User: One arginine stands out in the site I'm studying: a positive charge on a target helix, with greasy side chains close by. The target is a putative toxin-antitoxin system toxin component of the PIN family, from a Gemmatimonadota bacterium. The binder is a 64-residue minibinder. What does the binder make of that arginine, and of the surface around it?
Target sequence: MSTDRVPRLVLDTNLFVGWIFRPQAPAPARILRDWSAGRLRVCTSPAVLREVRATLGRLPATALRRDVIFELLENPDVTEVLEEVADSGWRCADPEDDKFLHLALAAEADALLTSDRALLAVHDFPVPVLKSGQWLRESRRRTE
Starting binder sequence: DEEEDEDEVIEFLLEIVMFLIEKSKRRAAREGGDSGASRRQIRRLILLMRRVMARYRRARRERQ

A model of the two together, with the target as the first chain:
């Protein structure tokens, strides 16, 4: 547990959806602020980026909010894109979400953030799978 | 779909974009000014910042 590196996070696509519709929700707003300031690093992959683009592209309105999210995702100072993500062997109840498990391991993530029950239910996964509020609470405890 | 907090959202978006501009400029300086990719990224961010500011000014006019 090095204090010299920022936390590395993998984000479920639905976090961005929640942010677009409820921009004042405290947890997403805090995470986006920390991300933009470089106080945390987001790790992603081409497969995850394709899902984010497809999902956010279907939402009504808010082109400006989507464009800001994509500038975050495309900025190598705050976001790392892992071009090659190996199948980790881990699975969740929703096969379309297995890619987040593979990515979290490949990225050596400190946490995978999601509210998806399939991901939250994976037993003994080596990377913590947390809701955004749990992550923020856990981070605050570490500074005590 | 409450709109009464739009000013706060717009200010938040501006903060995000300004942080990214600062990060990109620091990276460009560190790398000796890689002019192609870094310049395009910074230009995109400045244009995005201008779009955020235009939205902010529009929101203020609508309150007057």
């Amino acid at each position: 547990m090095s204090t010299d590196r920022v936390p590395r996070l993998v984000l479920d696509t639905n976090l961005f959806v929640g942010w677009i519709f409820r921009p004042q929700a405290p947890a997403p707003a805090r995470i986006l602020r920390d991300w933009s300031a470089g106080r945390l690093r987001v790790c992603t992959s081409p497969a995850v980026l394709r899902e984010v683009r497809a999902t956010l592209g279907r939402l009504p309105a808010t082109a400006l909010r989507r464009d800001v999210i994509f500038e975050l995702l495309e900025n190598p100072d705050v976001t790392e894109v892992l071009e090659e993500v190996a199948d980790s062997g881990w699975r969740c109840a929703d096969p379309e979400d297995d890619k987040f498990l593979h990515l979290a391991l490949a990225a050596e993530a400190d946490a995978l953030l999601t509210s998806d029950r399939a991901l939250l239910a994976v037993h003994d996964f080596p990377v913590p799978v947390l809701k955004s509020g749990q992550w923020l609470r856990e981070s605050r405890r570490r500074t005590e | 779909d409450e709109e009464e907090d739009e000013d706060e959202v717009i200010e938040f978006l501006l903060e995000i974009v300004m942080f990214l501009i600062e990060k990109s400029k620091r990276r460009a300086a560190r790398e000796g000014g890689d002019s192609g990719a870094s310049r395009r990224q910074i230009r995109r961010l400045i244009l995005l910042m201008r779009r955020v500011m235009a939205r902010y000014r529009r929101a203020r006019r609508e309150r007057q």

Expert: That arginine is the target's R33. In the starting model, the binder's E15 pairs with its charge, while the binder's F12 and I16 lie against the rest of its side chain. Both come from the first of two binder helices that cover the site. Around R33, the target offers a greasy patch (L32, L64, V68, L72) and a group of acids (D67, E71, E74, D77). Nothing here has been measured in a binding experiment: structures and outcomes alike are computed. Each edit is tried on the best design so far, which I'll call the parent sequence.

User: Start at that arginine, then. The first round is E15H/R55K, with one edit on each binder helix. Is the predicted binding stronger or weaker?

Expert: Weaker, according to the prediction, so the parent sequence stays. E15 forms a salt bridge with the target's R33, and H15 makes no lasting contact with the target. K55 still rests on the target's L64, as R55 did. Losing the negative charge opposite R33 is a likely reason, though the two edits were made together and can't be separated.

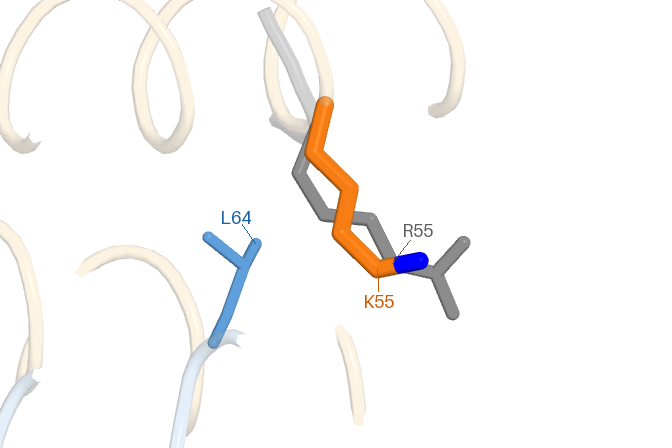
Close-up of R55K, with the old side chain in gray, the new one in orange and the target's L64 in blue. The close-ups each come from a single predicted structure, whose polar contacts are dashed; some don't hold up in repeat predictions, and the text doesn't count them.

User: Next is V9T, near the start of the binder's first helix. Would it leave the binder holding the target any differently from the parent sequence?

Expert: No, the model expects essentially no difference, and the parent sequence is kept. V9 touches the target's P23. T9 keeps that contact and also reaches the target's R65. Threonine is close to valine in size, which may be why the swap is tolerated at this spot.

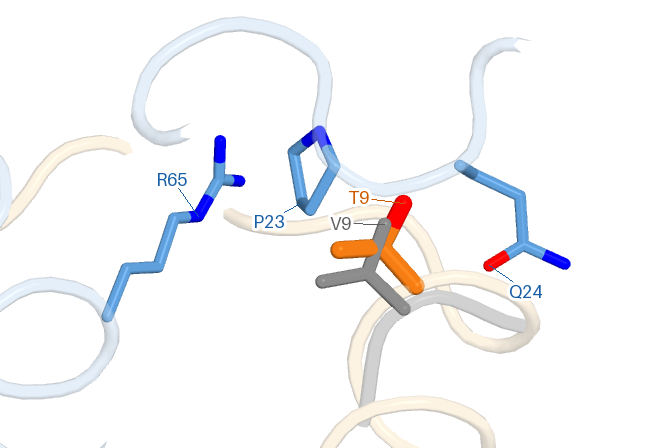
Close-up of V9T beside the target's P23, Q24 and R65.

User: Now K23R, further along the same helix. Is this variant a stronger binder?

Expert: No, it is predicted to bind about as well, and the parent sequence carries on unchanged. K23 lies against the target's D77. R23 turns to the target's A37 and G38 instead, and its side chain hydrogen-bonds to the backbone of A37. Both residues are long and positively charged, so one probably stands in for the other.

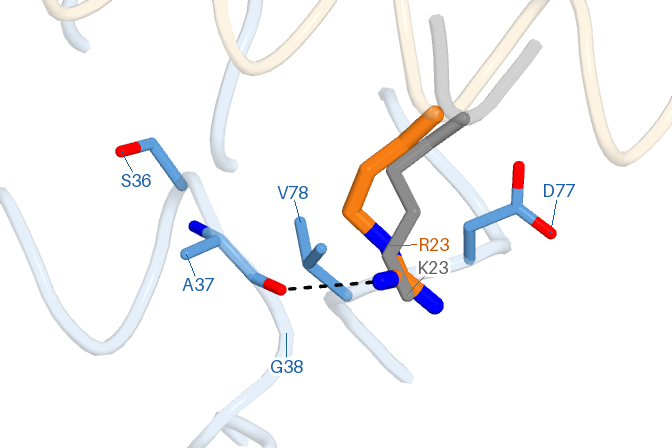
Close-up of K23R, with the target's S36, A37, G38, D77 and V78.

User: On to the second binder helix and L48W. Stronger or weaker?

Expert: Much weaker, by prediction, so L48 stays. In the parent sequence, L48 nestles against the target's D67, V68 and E71. With W48, the model no longer settles on a reliable placement for the binder, so there are no new contacts to read. Tryptophan is far bulkier than leucine, and the space here may be too small for it.

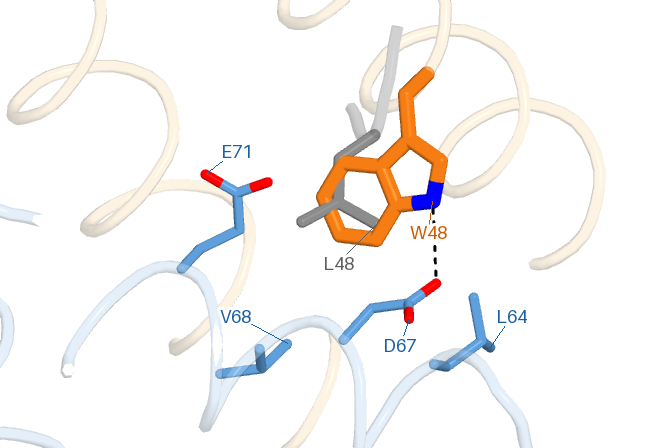
Close-up of L48W, with the target's L64, D67, V68 and E71.

User: The next round joins two edits on the first helix, E8V/R27S. Does the pair change how well the target is bound, compared with the parent sequence?

Expert: Yes, it is expected to bind far more weakly, and neither edit is kept. E8 has only a slight contact with the target's Q24. R27 does more, lying along the target's P76 and D77 and forming a salt bridge with D77. The variant's placement is again unreliable, so its contacts can't be compared. Serine is short and uncharged and can't replace that salt bridge, which may be part of the cause, but the round doesn't show which edit does the harm.

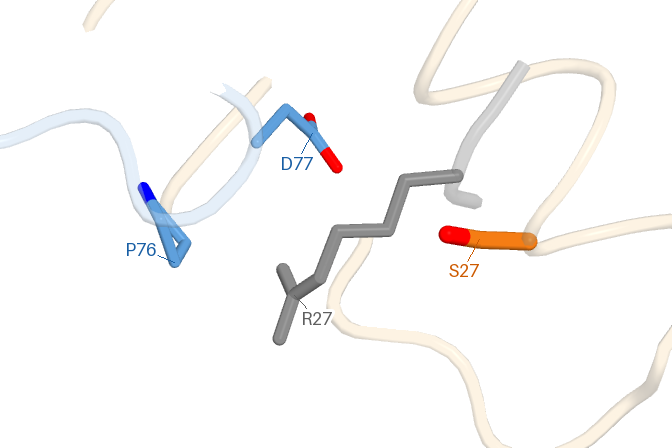
Close-up of R27S, laid onto the earlier design's pose, with the target's P76 and D77.

User: What about S24H/L45N, which puts one edit on each helix? Is that a stronger binder?

Expert: No, the prediction is a much weaker one, and the parent sequence holds. S24 hydrogen-bonds to the target's N75, while H24 only lies against it. L45 rests on the target's E71, and N45 hydrogen-bonds to that same residue. These contact changes look modest for so large a predicted loss, and they don't fully explain it. Nor can the blame be divided between the two edits.

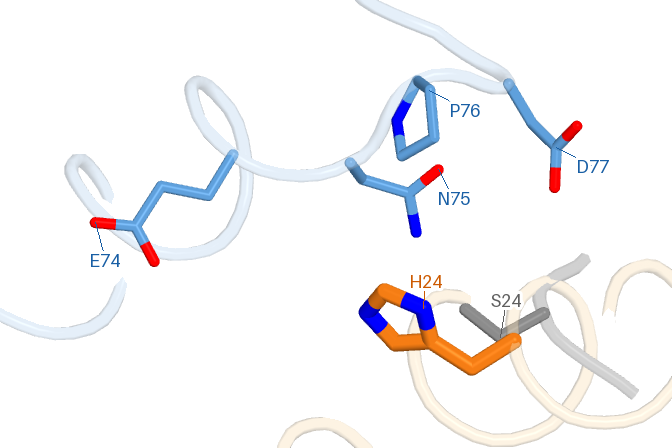
Close-up of S24H, with the target's E74, N75, P76 and D77.

User: Then D5S, in the loop before the first helix. Stronger or weaker?

Expert: Neither; the two come out about equal in the prediction, and D5 stays in the parent sequence. Neither D5 nor S5 makes a lasting contact with the target. A position that doesn't touch the target probably has little direct say in binding.

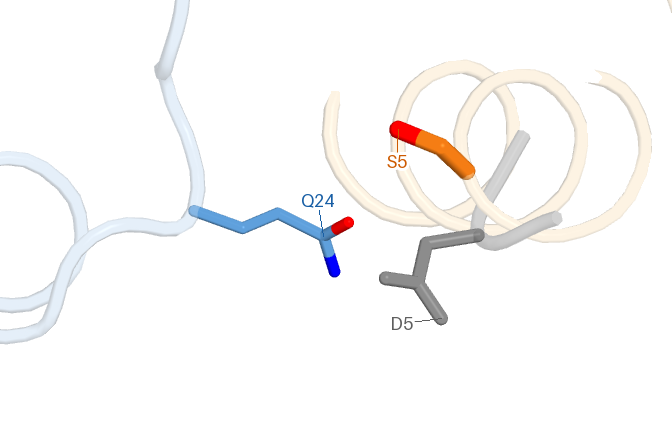
Close-up of D5S, with the target's Q24.

User: Back on the first helix, L13V trims a greasy side chain. Would the binder hold the target any differently?

Expert: Yes, more weakly, the model predicts, so L13 remains. L13 sits on the target's L64 and V68. V13 loses both and touches the target's W19 instead. Valine is just as greasy but shorter, so the likely problem is reach.

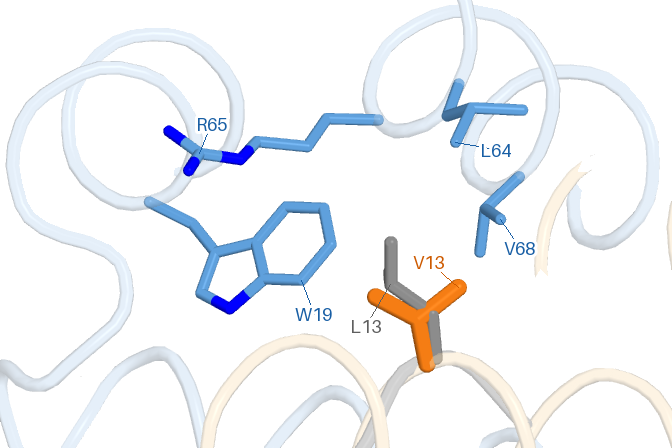
Close-up of L13V, with the target's W19, L64, R65 and V68.

User: I16K is next, one helix turn from F12. Is it a stronger binder?

Expert: No, it is predicted to be far weaker, and I16 is retained. I16 touches five target residues: L32, R33, S36, V68 and L72. K16 keeps the first three but loses V68 and L72, and its positive charge ends up close to that of R33. A charge placed in a greasy spot, near another of the same sign, is a plausible reason for the drop.

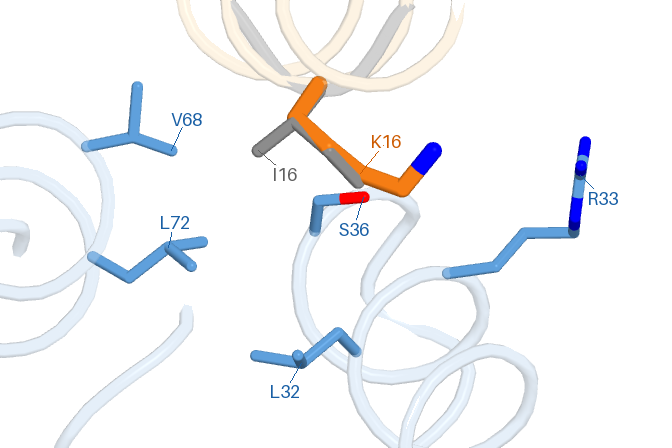
Close-up of I16K, with the target's L32, R33, S36, V68 and L72.

User: Still on the first helix, F19N swaps a ring for a small polar group. Which way does the predicted binding go?

Expert: Stronger, in the prediction, so N19 is carried forward into a new parent sequence. F19 lies against the target's S36 and A37. N19 keeps both contacts and adds a hydrogen bond to S36. A polar side chain probably suits a polar serine better than a greasy ring does.

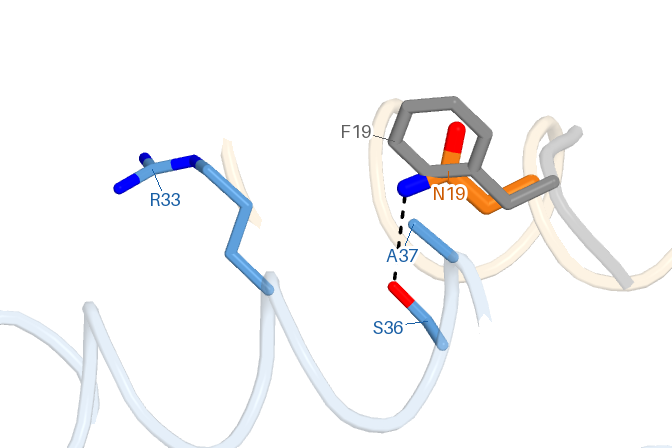
Close-up of F19N, with the target's R33, S36 and A37.

User: With N19 in place, the next edit is R30K, near the end of the first helix. Does it shift the binding?

Expert: No, essentially not, as far as the model can tell, and R30 stays. R30 forms a salt bridge with the target's D77, and K30 makes no lasting contact. The loss seems to cost little, perhaps because the binder's R27 also pairs with D77.

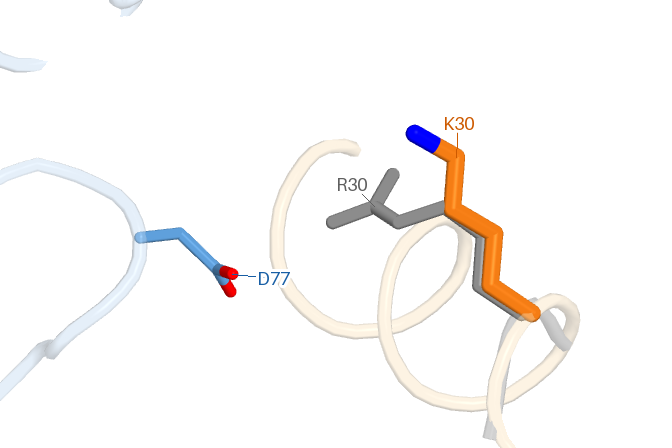
Close-up of R30K, with the target's D77.

User: Now K23F/Y56T, which returns to position 23 and adds an edit on the second helix. Is this variant a stronger binder?

Expert: No, it is expected to bind about as well, so neither edit is adopted. K23 touches the target's A37, D77 and V78. F23 keeps all three and adds G38. Position 56 has no lasting contact with the target, before or after. An aromatic ring can evidently cover the same patch as lysine's long chain in the model, though without its charge.

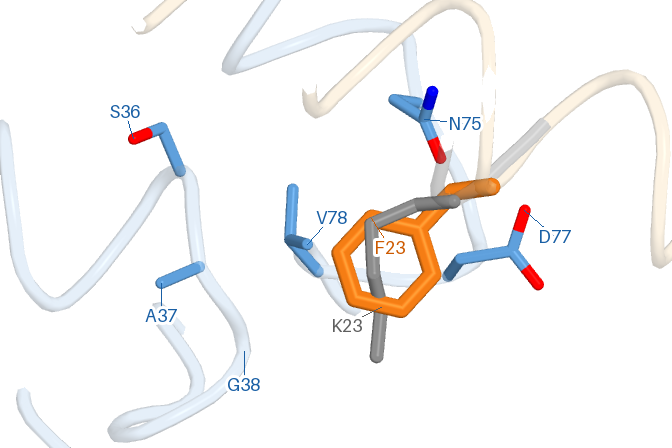
Close-up of K23F, with the target's S36, A37, G38, N75, D77 and V78.

User: The next round is N19K/L45N, one edit on each helix. Stronger or weaker?

Expert: Weaker by a wide margin, the prediction says, and the parent sequence keeps N19 and L45. N19 hydrogen-bonds to the target's S36 and also touches A37. K19 keeps only loose contact with S36, and its charge lies close to the like charge of the target's R39. N45 has just a faint hold on the target's E71 and N75, where L45 rested firmly on E71. Repulsion from R39 may contribute, but the two edits can't be told apart.

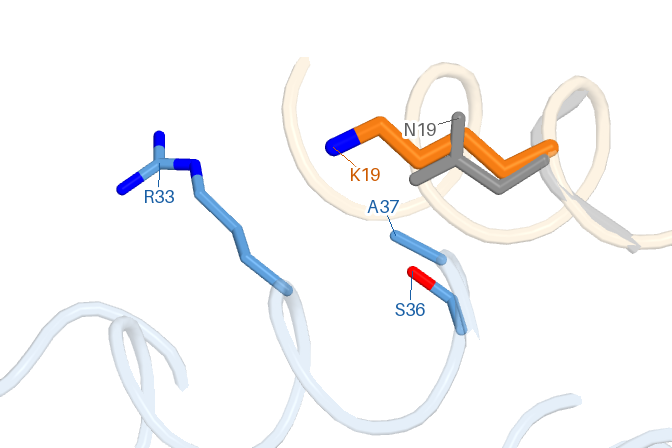
Close-up of N19K, with the target's R33, S36 and A37.

User: What of R51P, in the middle of the second helix? Would the binder bind any differently from the parent sequence?

Expert: Yes, far more weakly, by prediction, and R51 stays. R51 lies on the target's L64 and forms a salt bridge with the target's D67. P51 has no lasting contact with the target. Proline also tends to break helices, so the harm may go beyond the lost charge.

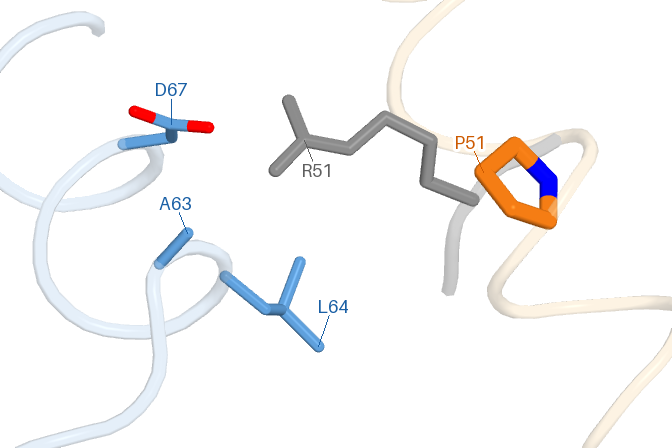
Close-up of R51P, with the target's A63, L64 and D67.

User: L20G, on the first helix, removes a whole side chain. Is the result a stronger binder?

Expert: No, it is predicted to be a weaker one, so L20 is kept. L20 touches the target's S36, E71, L72, N75 and V78. G20 keeps only a trace of contact with S36. With no side chain, glycine leaves that greasy surface uncovered, which fits the predicted loss.

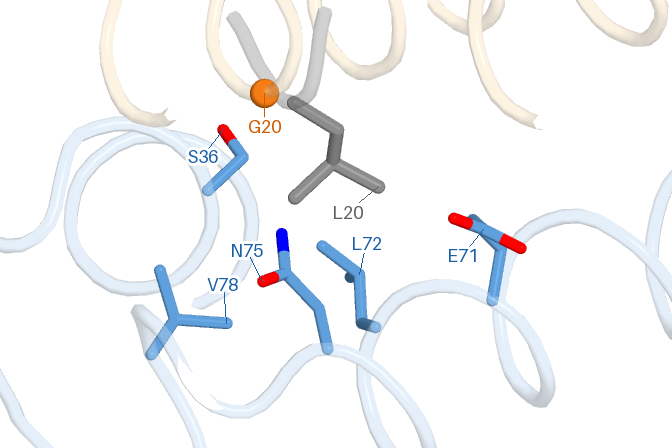
Close-up of L20G, with the target's S36, E71, L72, N75 and V78.

User: And the opposite change at the same position, L20F? Which way does that go?

Expert: Weaker again, and this time by a large predicted margin; L20 remains. F20 touches the same five target residues as L20. Nearby, though, the binder's I16 loses its contacts with the target's S36 and V68. The bulkier ring may be disturbing its neighbor, so keeping contacts at one position doesn't guarantee a good fit overall.

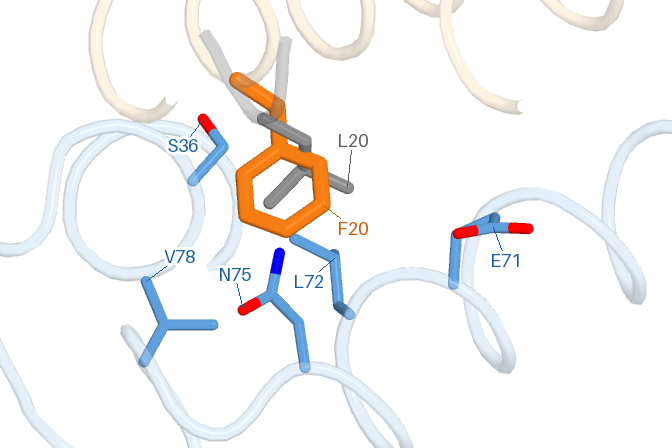
Close-up of L20F, with the target's S36, E71, L72, N75 and V78.

User: F12R/S24D puts two edits on the first helix. Does it alter the binding?

Expert: Yes, the model has it binding much more weakly, and both original residues stay. F12 covers the target's P23, Q24, A29, L32 and R33. R12 is left with a hydrogen bond from its side chain to the backbone of P23. S24's hydrogen bond to the target's N75 also goes, and D24 puts nothing lasting in its place. Trading a broad greasy ring for a charged chain probably hurts, but the share due to each edit is unknown.

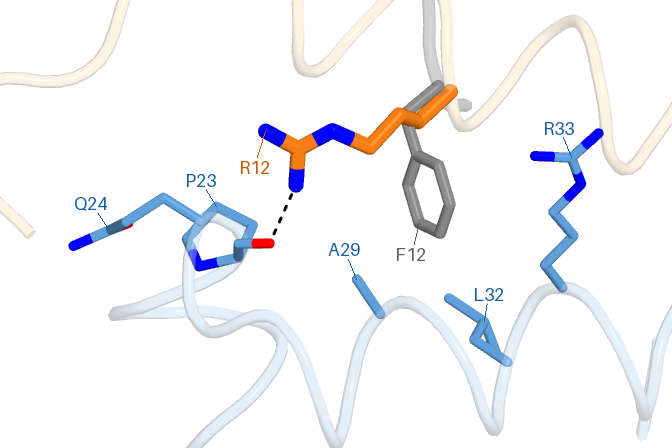
Close-up of F12R, with the target's P23, Q24, A29, L32 and R33.

User: L13A returns to position 13 with a still smaller side chain. Is it a stronger binder?

Expert: No, it is predicted to be weaker, so L13 stays in the parent sequence. L13 sits on the target's L64 and V68, while A13 only grazes V68. As with valine, the side chain is probably too short to fill the space.

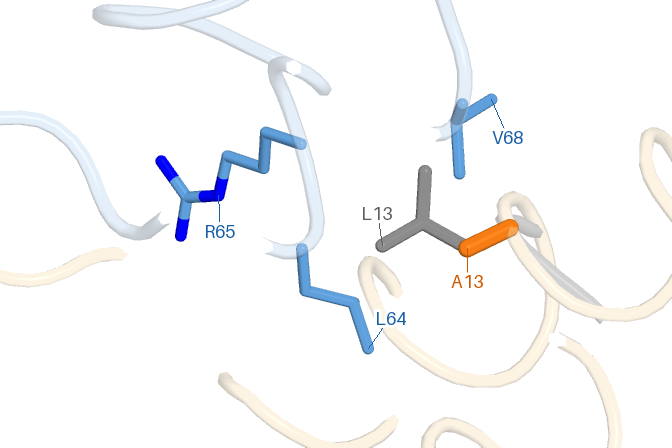
Close-up of L13A, with the target's L64, R65 and V68.

User: Next comes D5R/V52L, one edit in the loop before the first helix and one on the second helix. Stronger or weaker?

Expert: Stronger, the prediction says, and both edits are carried forward. Position 5 has no lasting contact with the target, before or after. V52 and L52 both rest on the target's L64. Leucine's larger greasy side chain may cover L64 better, but the contacts don't settle it, and R5 could also contribute.

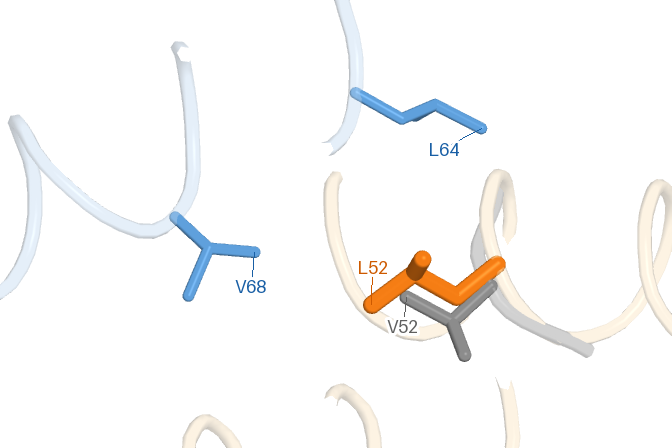
Close-up of V52L, with the target's L64 and V68.

User: Where does that leave the design overall?

Expert: That variant is the best of the series. It carries F19N, D5R and V52L, and its predicted binding is far stronger than the starting design's.
Final binder sequence: DEEEREDEVIEFLLEIVMNLIEKSKRRAAREGGDSGASRRQIRRLILLMRRLMARYRRARRERQ

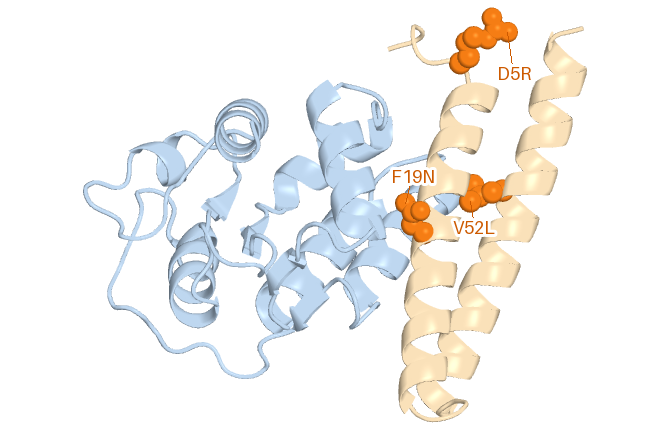
The whole final complex, with the target in pale blue, the binder in pale orange and the side chains that differ from the start as orange spheres.

User: So what does this target want from a binder?

Expert: The predictions favor a greasy core of well-judged size. On the first helix, L13 and L20 do best as leucines: valine and alanine fall short at 13, and both glycine and phenylalanine lose out at 20. I16 should stay greasy, since lysine there is costly. On the second helix, L48 shouldn't grow into tryptophan, and leucine at 52 belongs to the best design, though its own share is untested.

Around that core, charge and polarity matter. The model pairs E15 with the target's R33, R27 with D77, R44 with E71 and E74, and R51 with D67. Keeping these pairs looks sensible, but the evidence is partial: E15 and R27 were changed only alongside other residues, R44 was never changed, and R51 was tested only as proline, which is best kept out of the helix. At 19, a small polar asparagine facing the target's S36 is favored over phenylalanine. Lysine there fared badly, though only together with L45N.

F12, S24 and L45 also look worth keeping, with the same caution, because each was changed only in pairs. Positions 9, 23 and 30 leave more freedom, as the swaps tried there made little predicted difference. Above all, the predictions warn against charge in the greasy core, and against side chains too short or too bulky for their place.